Scientist: The target is a YgiT-type zinc finger protein from an Anaerolineales bacterium, possibly just one domain of it. Its sequence is MKDERDICPTCGSEMTDKIIDYSDWNDGHLLVVRDVPVRECQAGGHRFFSARVARALERLFELDRQRKLEPIETMEVPVVKLELVA

The starting binder is a nanobody, numbered sequentially along its chain: QVQLVESGGGSVQAGGSLRLSCAASGNTSIIVASGWFRQAPGKEREGVAALIRMNRRTYYADSVKGRFTVSLDNAKNTVYLQMNSLKPEDTALYYCAANDYVSLDDQLNEAYYDYWGQGTQVTVSA

A model of the two together, with the target as the first chain:
């Protein structure tokens, strides 16, 4: 109840519910978490995780660090080096 | 609700070090983001450092990177700010802040923090 704010604290526009893919580096690995609920303001696009969602993500990150997380899929991510031309 | 109390402020000569503490009490299990802010006389309050609990990431203002370190002691519900190589421009009233949601934008934006301490003064003399 208290976690579902109707108005963005920064821009004052209305908040809506969305589902996103969230990616982050965790213990030297890129982790992608699908189907993450987020609150997003309409005008500014500012995004927020509730405490409940943040704690769930924290548990996933901990499991990943312990090598106990079972992924539903894996992705190939190209890694390239920036070459600057004088 | 959540109460935050800063401590550890004081006076120090340039080049010195101080460690600020922010003890949380009340319903502390809801805290998922913590930050440190500072306000010098005649200036707007600015973000100094933040810690996001879920991914253990820390964020710093450019002016303090390499000199300040934010950390968390879960057992004591206490967030610390270690300030090294202090400069006179670090003189300010330092506030601890916390929140029960995580912003995915600028973690040093004070508008994203609902819980605040009273502030502790840090004075750095030349």
């Amino acid at each position: 109840m208290k976690d579902e704010r109707d108005i963005c604290p920064t821009c004052g526009s209305e908040m809506t519910d969305k589902i996103i893919d969230y990616s982050d580096w965790n213990d030297g690995h890129l982790l992608v978490v699908r189907d993450v609920p987020v609150r997003e303001c309409q005008a500014g696009g500012h995004r927020f995780f509730s405490a409940r969602v943040a704690r769930a993500l924290e548990r996933l990150f901990e499991l990943d660090r312990q090598r106990k997380l079972e992924p539903i899929e894996t992705m190939e991510v190209p890694v390239v080096k920036l070459e600057l031309v004088a | 609700q959540v109460q935050l109390v800063e401590s550890g402020g004081g006076s120090v000569q340039a080049g010195g070090s101080l460690r600020l503490s922010c003890a949380a009490s009340g319903n502390t299990s809801i805290i998922v983001a913590s930050g440190w802010f500072r306000q010098a006389p005649g200036k707007e309050r600015e973000g100094v450092a933040a810690l996001i609990r879920m991914n253990r990431r820390t964020y710093y203002a450019d002016s303090v990177k390499g000199r300040f370190t934010v950390s968390l002691d879960n057992a004591k519900n206490t967030v610390y700010l270690q300030m090294n190589s202090l400069k006179p421009e670090d003189t300010a009233l330092y506030y601890c802040a916390a929140n029960d949601y995580v912003s995915l934008d600028d973690q040093l934006n004070e508008a994203y923090y609902d819980y605040w301490g009273q502030g502790t003064q840090v004075t750095v003399s030349a």

Where does it sit?

Colleague: Its CDR3 runs along the target strand carrying Arg47, Phe48 and Phe49 and reaches loop residues Arg5, Pro9 and Thr10. CDR1 and CDR2 meet the helical stretch from Ala51 to Arg65, and CDR2 also contacts target Tyr22, Asp24 and Trp25. All structures and binding effects here are computed predictions and may be mistaken. Each design is compared with the template, the best design so far.

Scientist: What is the predicted impact of S103Y on binding strength?

Colleague: Essentially none, so the template stays. Ser103 in CDR3 rests against target Phe48, and tyrosine adds contact with Pro9. However, binder Tyr112 loses Phe48, and binder Asp105 loses its hydrogen bond to the target's Arg47 backbone. The gain and losses may cancel.

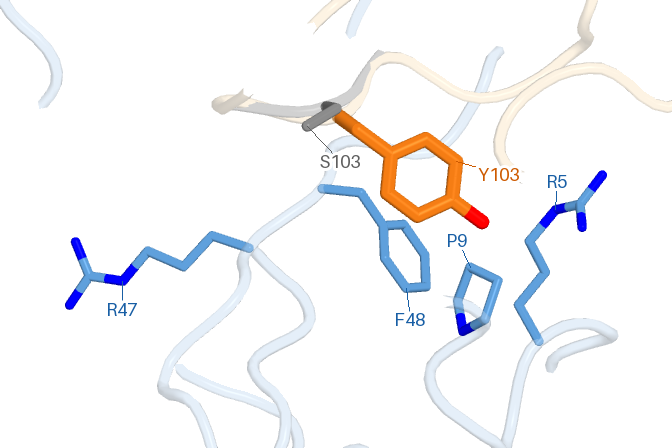
S103Y near target Arg5, Pro9, Arg47 and Phe48, with the old side chain gray, the new one orange and target residues blue. Dashes in these pictures mark polar contacts in a single prediction; the text goes by what most predictions agree on, which may be fewer bonds.

Scientist: Does D100L make the modelled association less stable?

Colleague: Yes, it is predicted to be less stable. Asp100 in CDR3 forms a salt bridge with target Arg5 and a backbone hydrogen bond with Ala51. Leucine keeps the backbone bond but cannot pair with a charge, which probably explains the decline.

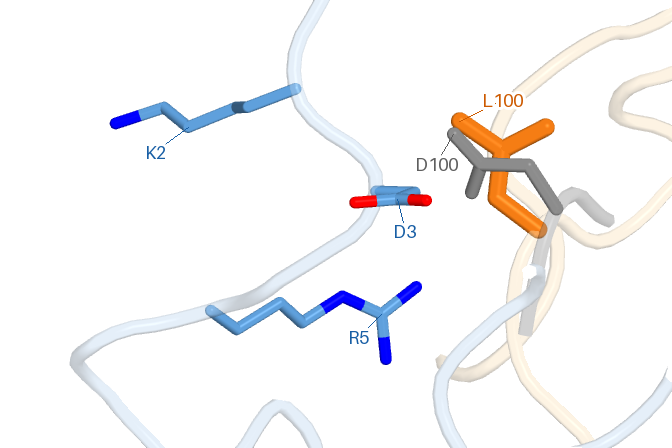
D100L beside target Lys2, Asp3 and Arg5.

Scientist: Does V32A/N55G strengthen the binder's predicted hold?

Colleague: No, predicted binding gets far weaker, and no reliable bound arrangement emerges. In the template, Val32 in CDR1 nestles against target Ala51 and Ala54, while Asn55 in CDR2 hydrogen-bonds to target Asp24 and touches Phe61. Both replacements trim away contacting atoms, but their effects cannot be separated.

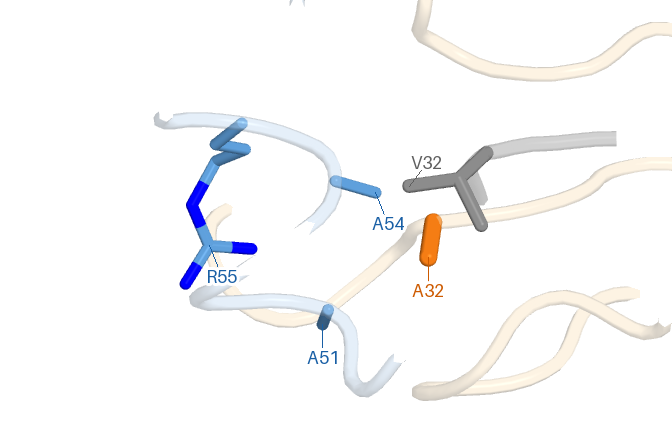
V32A with target Ala51, Ala54 and Arg55.

Scientist: Is the Y112L design likely to gain or lose affinity?

Colleague: It is expected to lose affinity. Tyr112 in CDR3 lies against target Pro9, Thr10 and Phe48 and hydrogen-bonds to Thr10. Leucine keeps Pro9 and Phe48 but gives up Thr10, and binder Arg57 loses its bond to the target's Trp25 backbone. Whether either loss causes the decline is unclear.

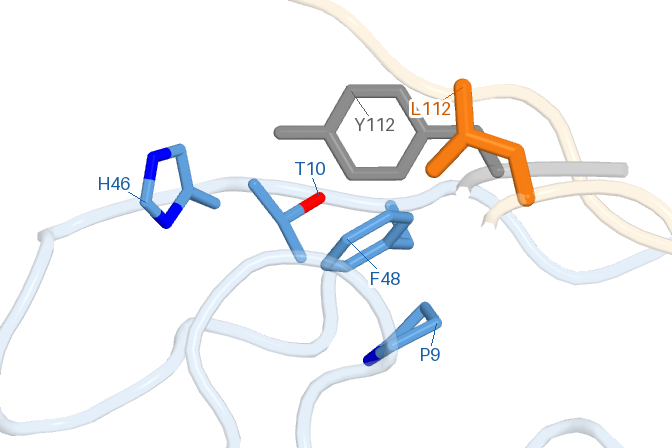
Y112L among target Pro9, Thr10, His46 and Phe48.

Scientist: How does Y112P fare against the template?

Colleague: About equally in the predictions, so it is not kept. Proline touches the same target residues as leucine, so losing Thr10 need not be costly. Binder Asp100 also loses its bridge to Arg5, while binder Tyr101 and Asp114 pick up target Lys2, perhaps in compensation.

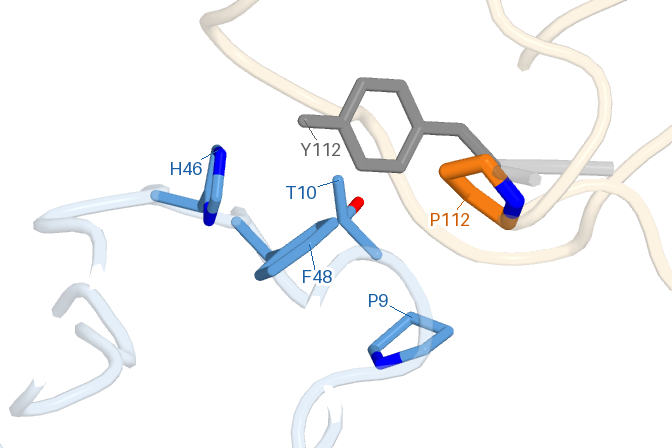
Y112P among target Pro9, Thr10, His46 and Phe48.

Scientist: What does D100T do to computed binding strength?

Colleague: It decreases. Like leucine, threonine keeps the backbone bond to target Ala51 and loses the salt bridge to Arg5. With a greasy and a polar replacement both doing worse, the negative charge seems useful in this template.

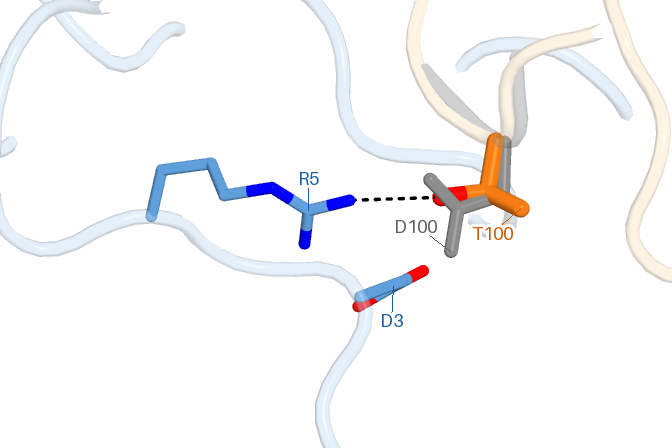
D100T beside target Asp3 and Arg5.

Scientist: Is the association expected to be less stable with V102F?

Colleague: Yes, much less stable. Val102 in CDR3 pairs backbone to backbone with target Phe49. Phenylalanine keeps that bond and adds packing against Phe49, but binder Asp100 loses its bridge to Arg5 and Asp105 its bond to Arg47. The bulky ring may push the loop out of position.

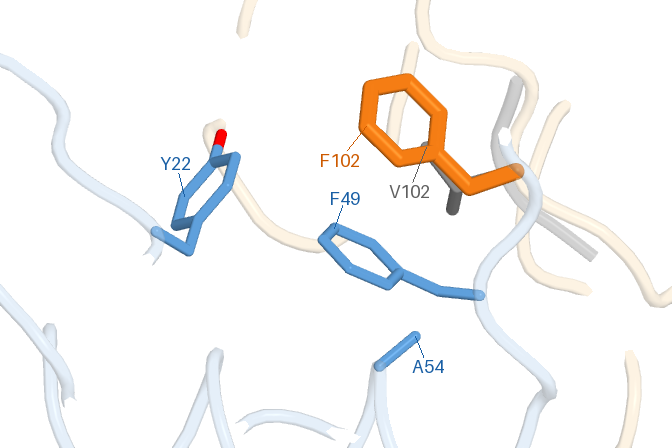
V102F near target Tyr22, Phe49 and Ala54.

Scientist: Does R57K tighten the modelled hold on the target?

Colleague: No, it stays roughly where it was. Arg57 in CDR2 forms a salt bridge with target Asp24 and a hydrogen bond to the Trp25 backbone. Lysine keeps only the bridge, suggesting that a positive charge is enough here.

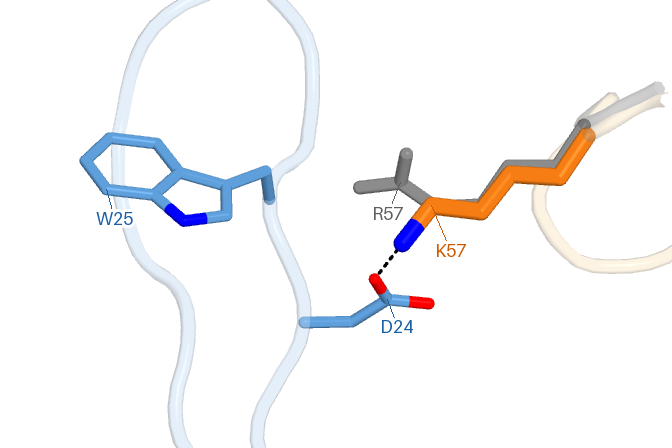
R57K with target Asp24 and Trp25.

Scientist: Would you expect I30Y/R53K to gain or lose affinity?

Colleague: Likely neither; predicted affinity holds. Position 30 in CDR1 only grazes target Ala51 and Arg55 with either side chain. In CDR2, Lys53 still lies against target Glu58 but lacks arginine's salt bridge. Target Arg5 meanwhile trades its bridge with binder Asp100 for a hydrogen bond with Tyr101. The template is unchanged.

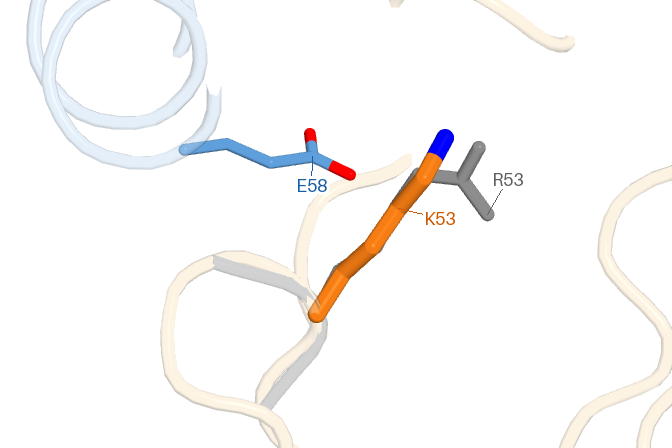
R53K next to target Glu58.

Scientist: How does Y112N compare with the template?

Colleague: It is predicted to fare better and becomes the template. Asparagine only brushes target Pro9, Thr10 and Phe48, where tyrosine packed and formed a hydrogen bond. The contacts do not explain the improvement, though evidently this position does not need an aromatic ring.

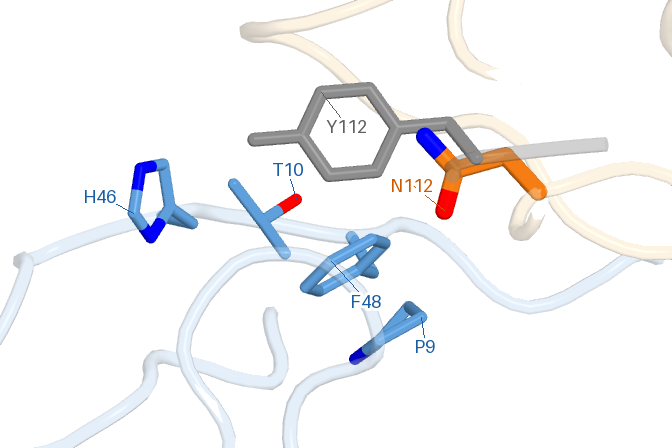
Y112N among target Pro9, Thr10, His46 and Phe48.

Scientist: How does Y101R affect predicted binding strength?

Colleague: It increases, and this replacement is carried forward too. Tyr101 in CDR3 lies against target Arg5 and Phe48. Arginine keeps both and reaches Pro9. Its long chain and flat end can pack against rings, which may outweigh placing a positive charge near Arg5.

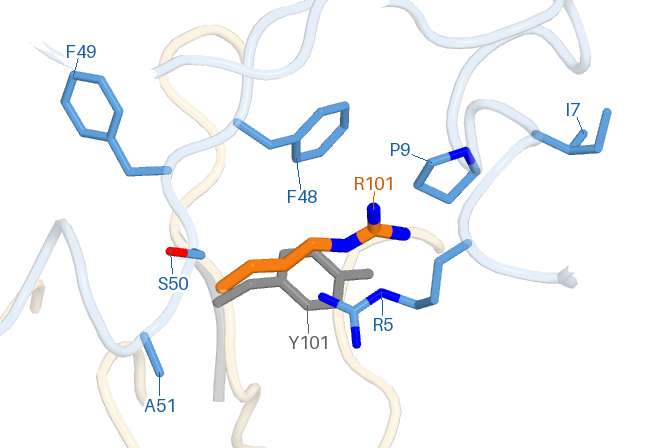
Y101R with target residues including Arg5, Pro9 and Phe48.

Scientist: Does M54F/D106N make the computed association less stable?

Colleague: No, it becomes more stable, and both replacements enter the template. Met54 in CDR2 occupies a largely hydrophobic patch formed by target Tyr22, Phe49, Ala54, Leu57 and Glu58. Phenylalanine gives up Ala54 but reaches Phe61, plausibly suiting those aromatic neighbors. Position 106 in CDR3 makes no lasting target contact either way. That points toward Phe54, although removing Asp106's charge could contribute.

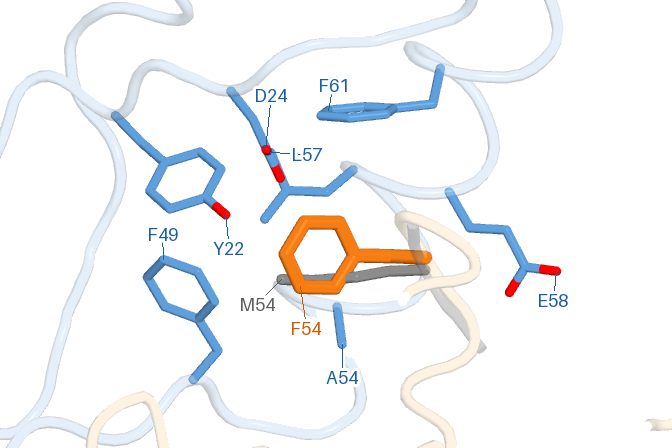
M54F with target residues including Tyr22, Phe49, Leu57 and Phe61.

Scientist: Is N112V predicted to strengthen the hold?

Colleague: No, it stays about level, so asparagine remains. In the current template, Asn112 does hydrogen-bond to target Thr10. Valine exchanges that for contact with Phe48, and binder Ala111 loses Pro9. A compact side chain, polar or not, seems acceptable here.

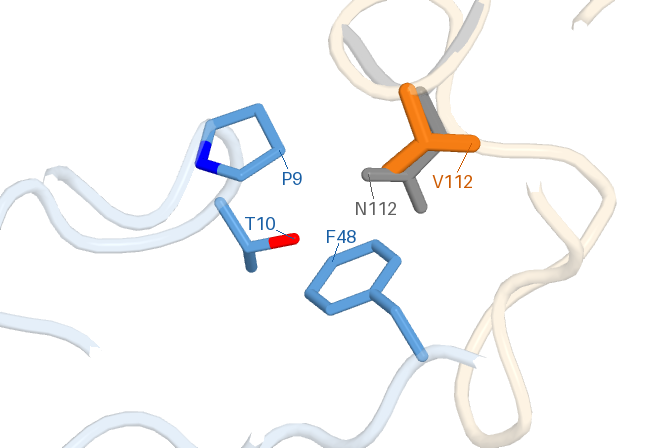
N112V near target Pro9, Thr10 and Phe48.

Scientist: Is F54K likely to raise or lower affinity?

Colleague: It is expected to lower it sharply. Lysine keeps much of the packing and adds a hydrogen bond to target Tyr22 and a salt bridge to Asp24, but loses Phe61. Burying a charge in this greasy patch probably costs more than the new bonds repay.

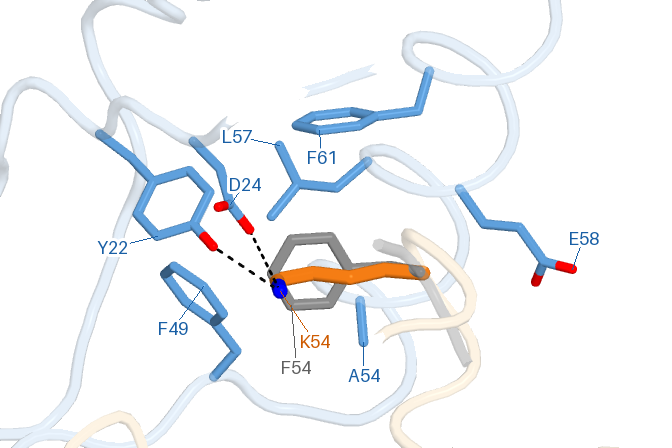
F54K with target residues including Tyr22, Asp24, Phe49 and Phe61.

Scientist: How does R56V/L104W fare against the template?

Colleague: Far worse in the predictions. Arg56 in CDR2 forms a salt bridge with target Glu62 and lies against Arg65; valine keeps neither. In CDR3, Trp104 retains leucine's packing on target Arg47 and Phe49 and its backbone bond to Arg47, and adds Ile20 and Tyr22. But neighboring Asp105 loses target His46 and Arg47. The lost charge, the added bulk or both could be responsible.

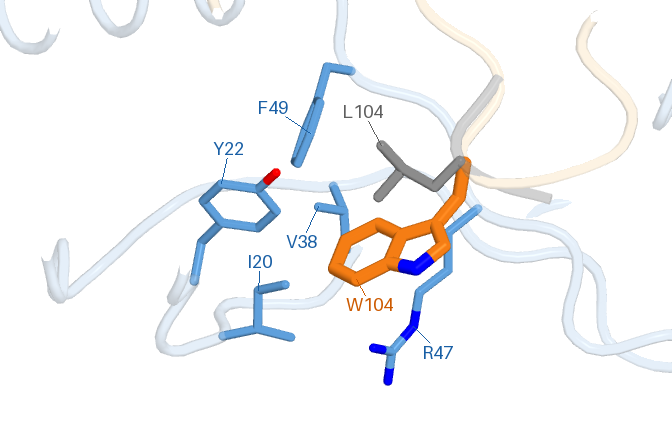
L104W near target Ile20, Tyr22, Val38, Arg47 and Phe49.

Scientist: What effect does S103A have on modelled binding strength?

Colleague: No clear effect, and serine stays. Alanine still touches target Phe48, which binder Leu104 now reaches too, while Asp105 loses His46 and its bond to Arg47. So the serine hydroxyl looks dispensable, and losing those Asp105 contacts is not always costly.

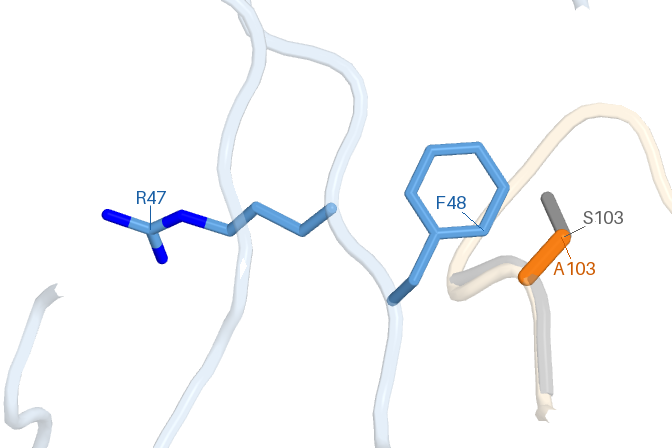
S103A beside target Arg47 and Phe48.

Scientist: Does S29Q/F54L make the predicted association less stable?

Colleague: Yes, it becomes less stable. Position 29 in CDR1 bonds to target Arg55 through its backbone with either side chain. Leu54 regains target Ala54 but loses Phe61, giving the same contacts methionine had. This fits a preference for an aromatic ring, though Gln29 may share responsibility.

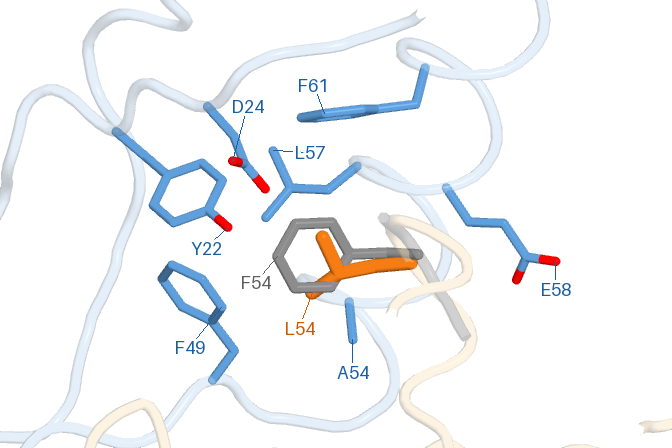
F54L with target residues including Tyr22, Phe49, Ala54 and Phe61.

Scientist: Does R53N strengthen the computed hold?

Colleague: No, it stays roughly the same, and arginine is retained. Arg53 lies against target Glu58 and forms a salt bridge with it, whereas the shorter asparagine hardly reaches it. As the lysine design also suggests, this bridge seems to add little.

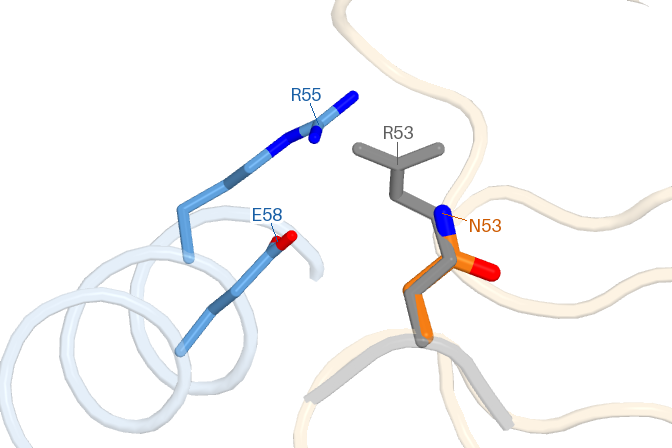
R53N near target Arg55 and Glu58.

Scientist: Which design is best overall?

Colleague: The one carrying M54F/Y101R/D106N/Y112N. It is predicted to bind far better than the start, with a confidently modelled interface. Its sequence is QVQLVESGGGSVQAGGSLRLSCAASGNTSIIVASGWFRQAPGKEREGVAALIRFNRRTYYADSVKGRFTVSLDNAKNTVYLQMNSLKPEDTALYYCAANDRVSLDNQLNEANYDYWGQGTQVTVSA

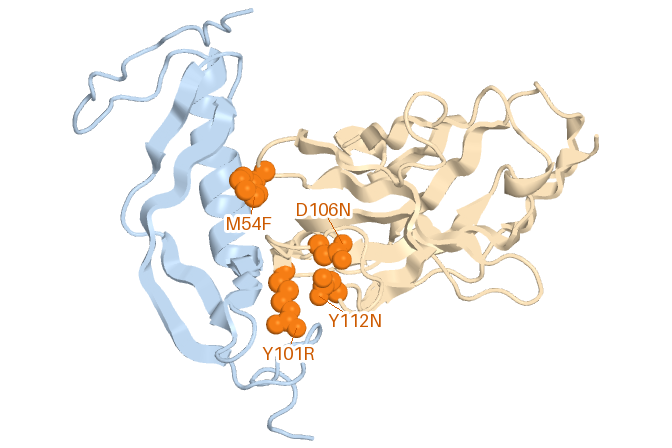
The whole final complex, with the target pale blue, the binder pale orange and side chains that differ from the start as orange spheres.

Scientist: So what does this target want from a binder?

Colleague: The predictions favor a CDR3 whose backbone pairs with target Ala51, Phe49 and Arg47 through binder positions 100, 102 and 104. Valine suits 102, and arginine at 101 covers target Pro9 and Phe48. Aspartate beats leucine and threonine at 100, although its bridge to Arg5 is absent from the final model. Position 112 does best with compact asparagine or valine, while 103 is tolerant.

In CDR2, they favor phenylalanine at 54, set among target Tyr22, Phe49, Leu57 and Phe61, and a positive side chain at 57 facing target Asp24. Position 53 is forgiving. Binder Val32, Asn55, Arg56 and Leu104 are worth keeping, though the evidence comes only from paired replacements.

The predictions argue against lysine at 54, a bulky ring at 102 and trimming 32 and 55 together. Extra contacts alone are a poor guide: a side chain has to suit its patch without displacing its neighbors.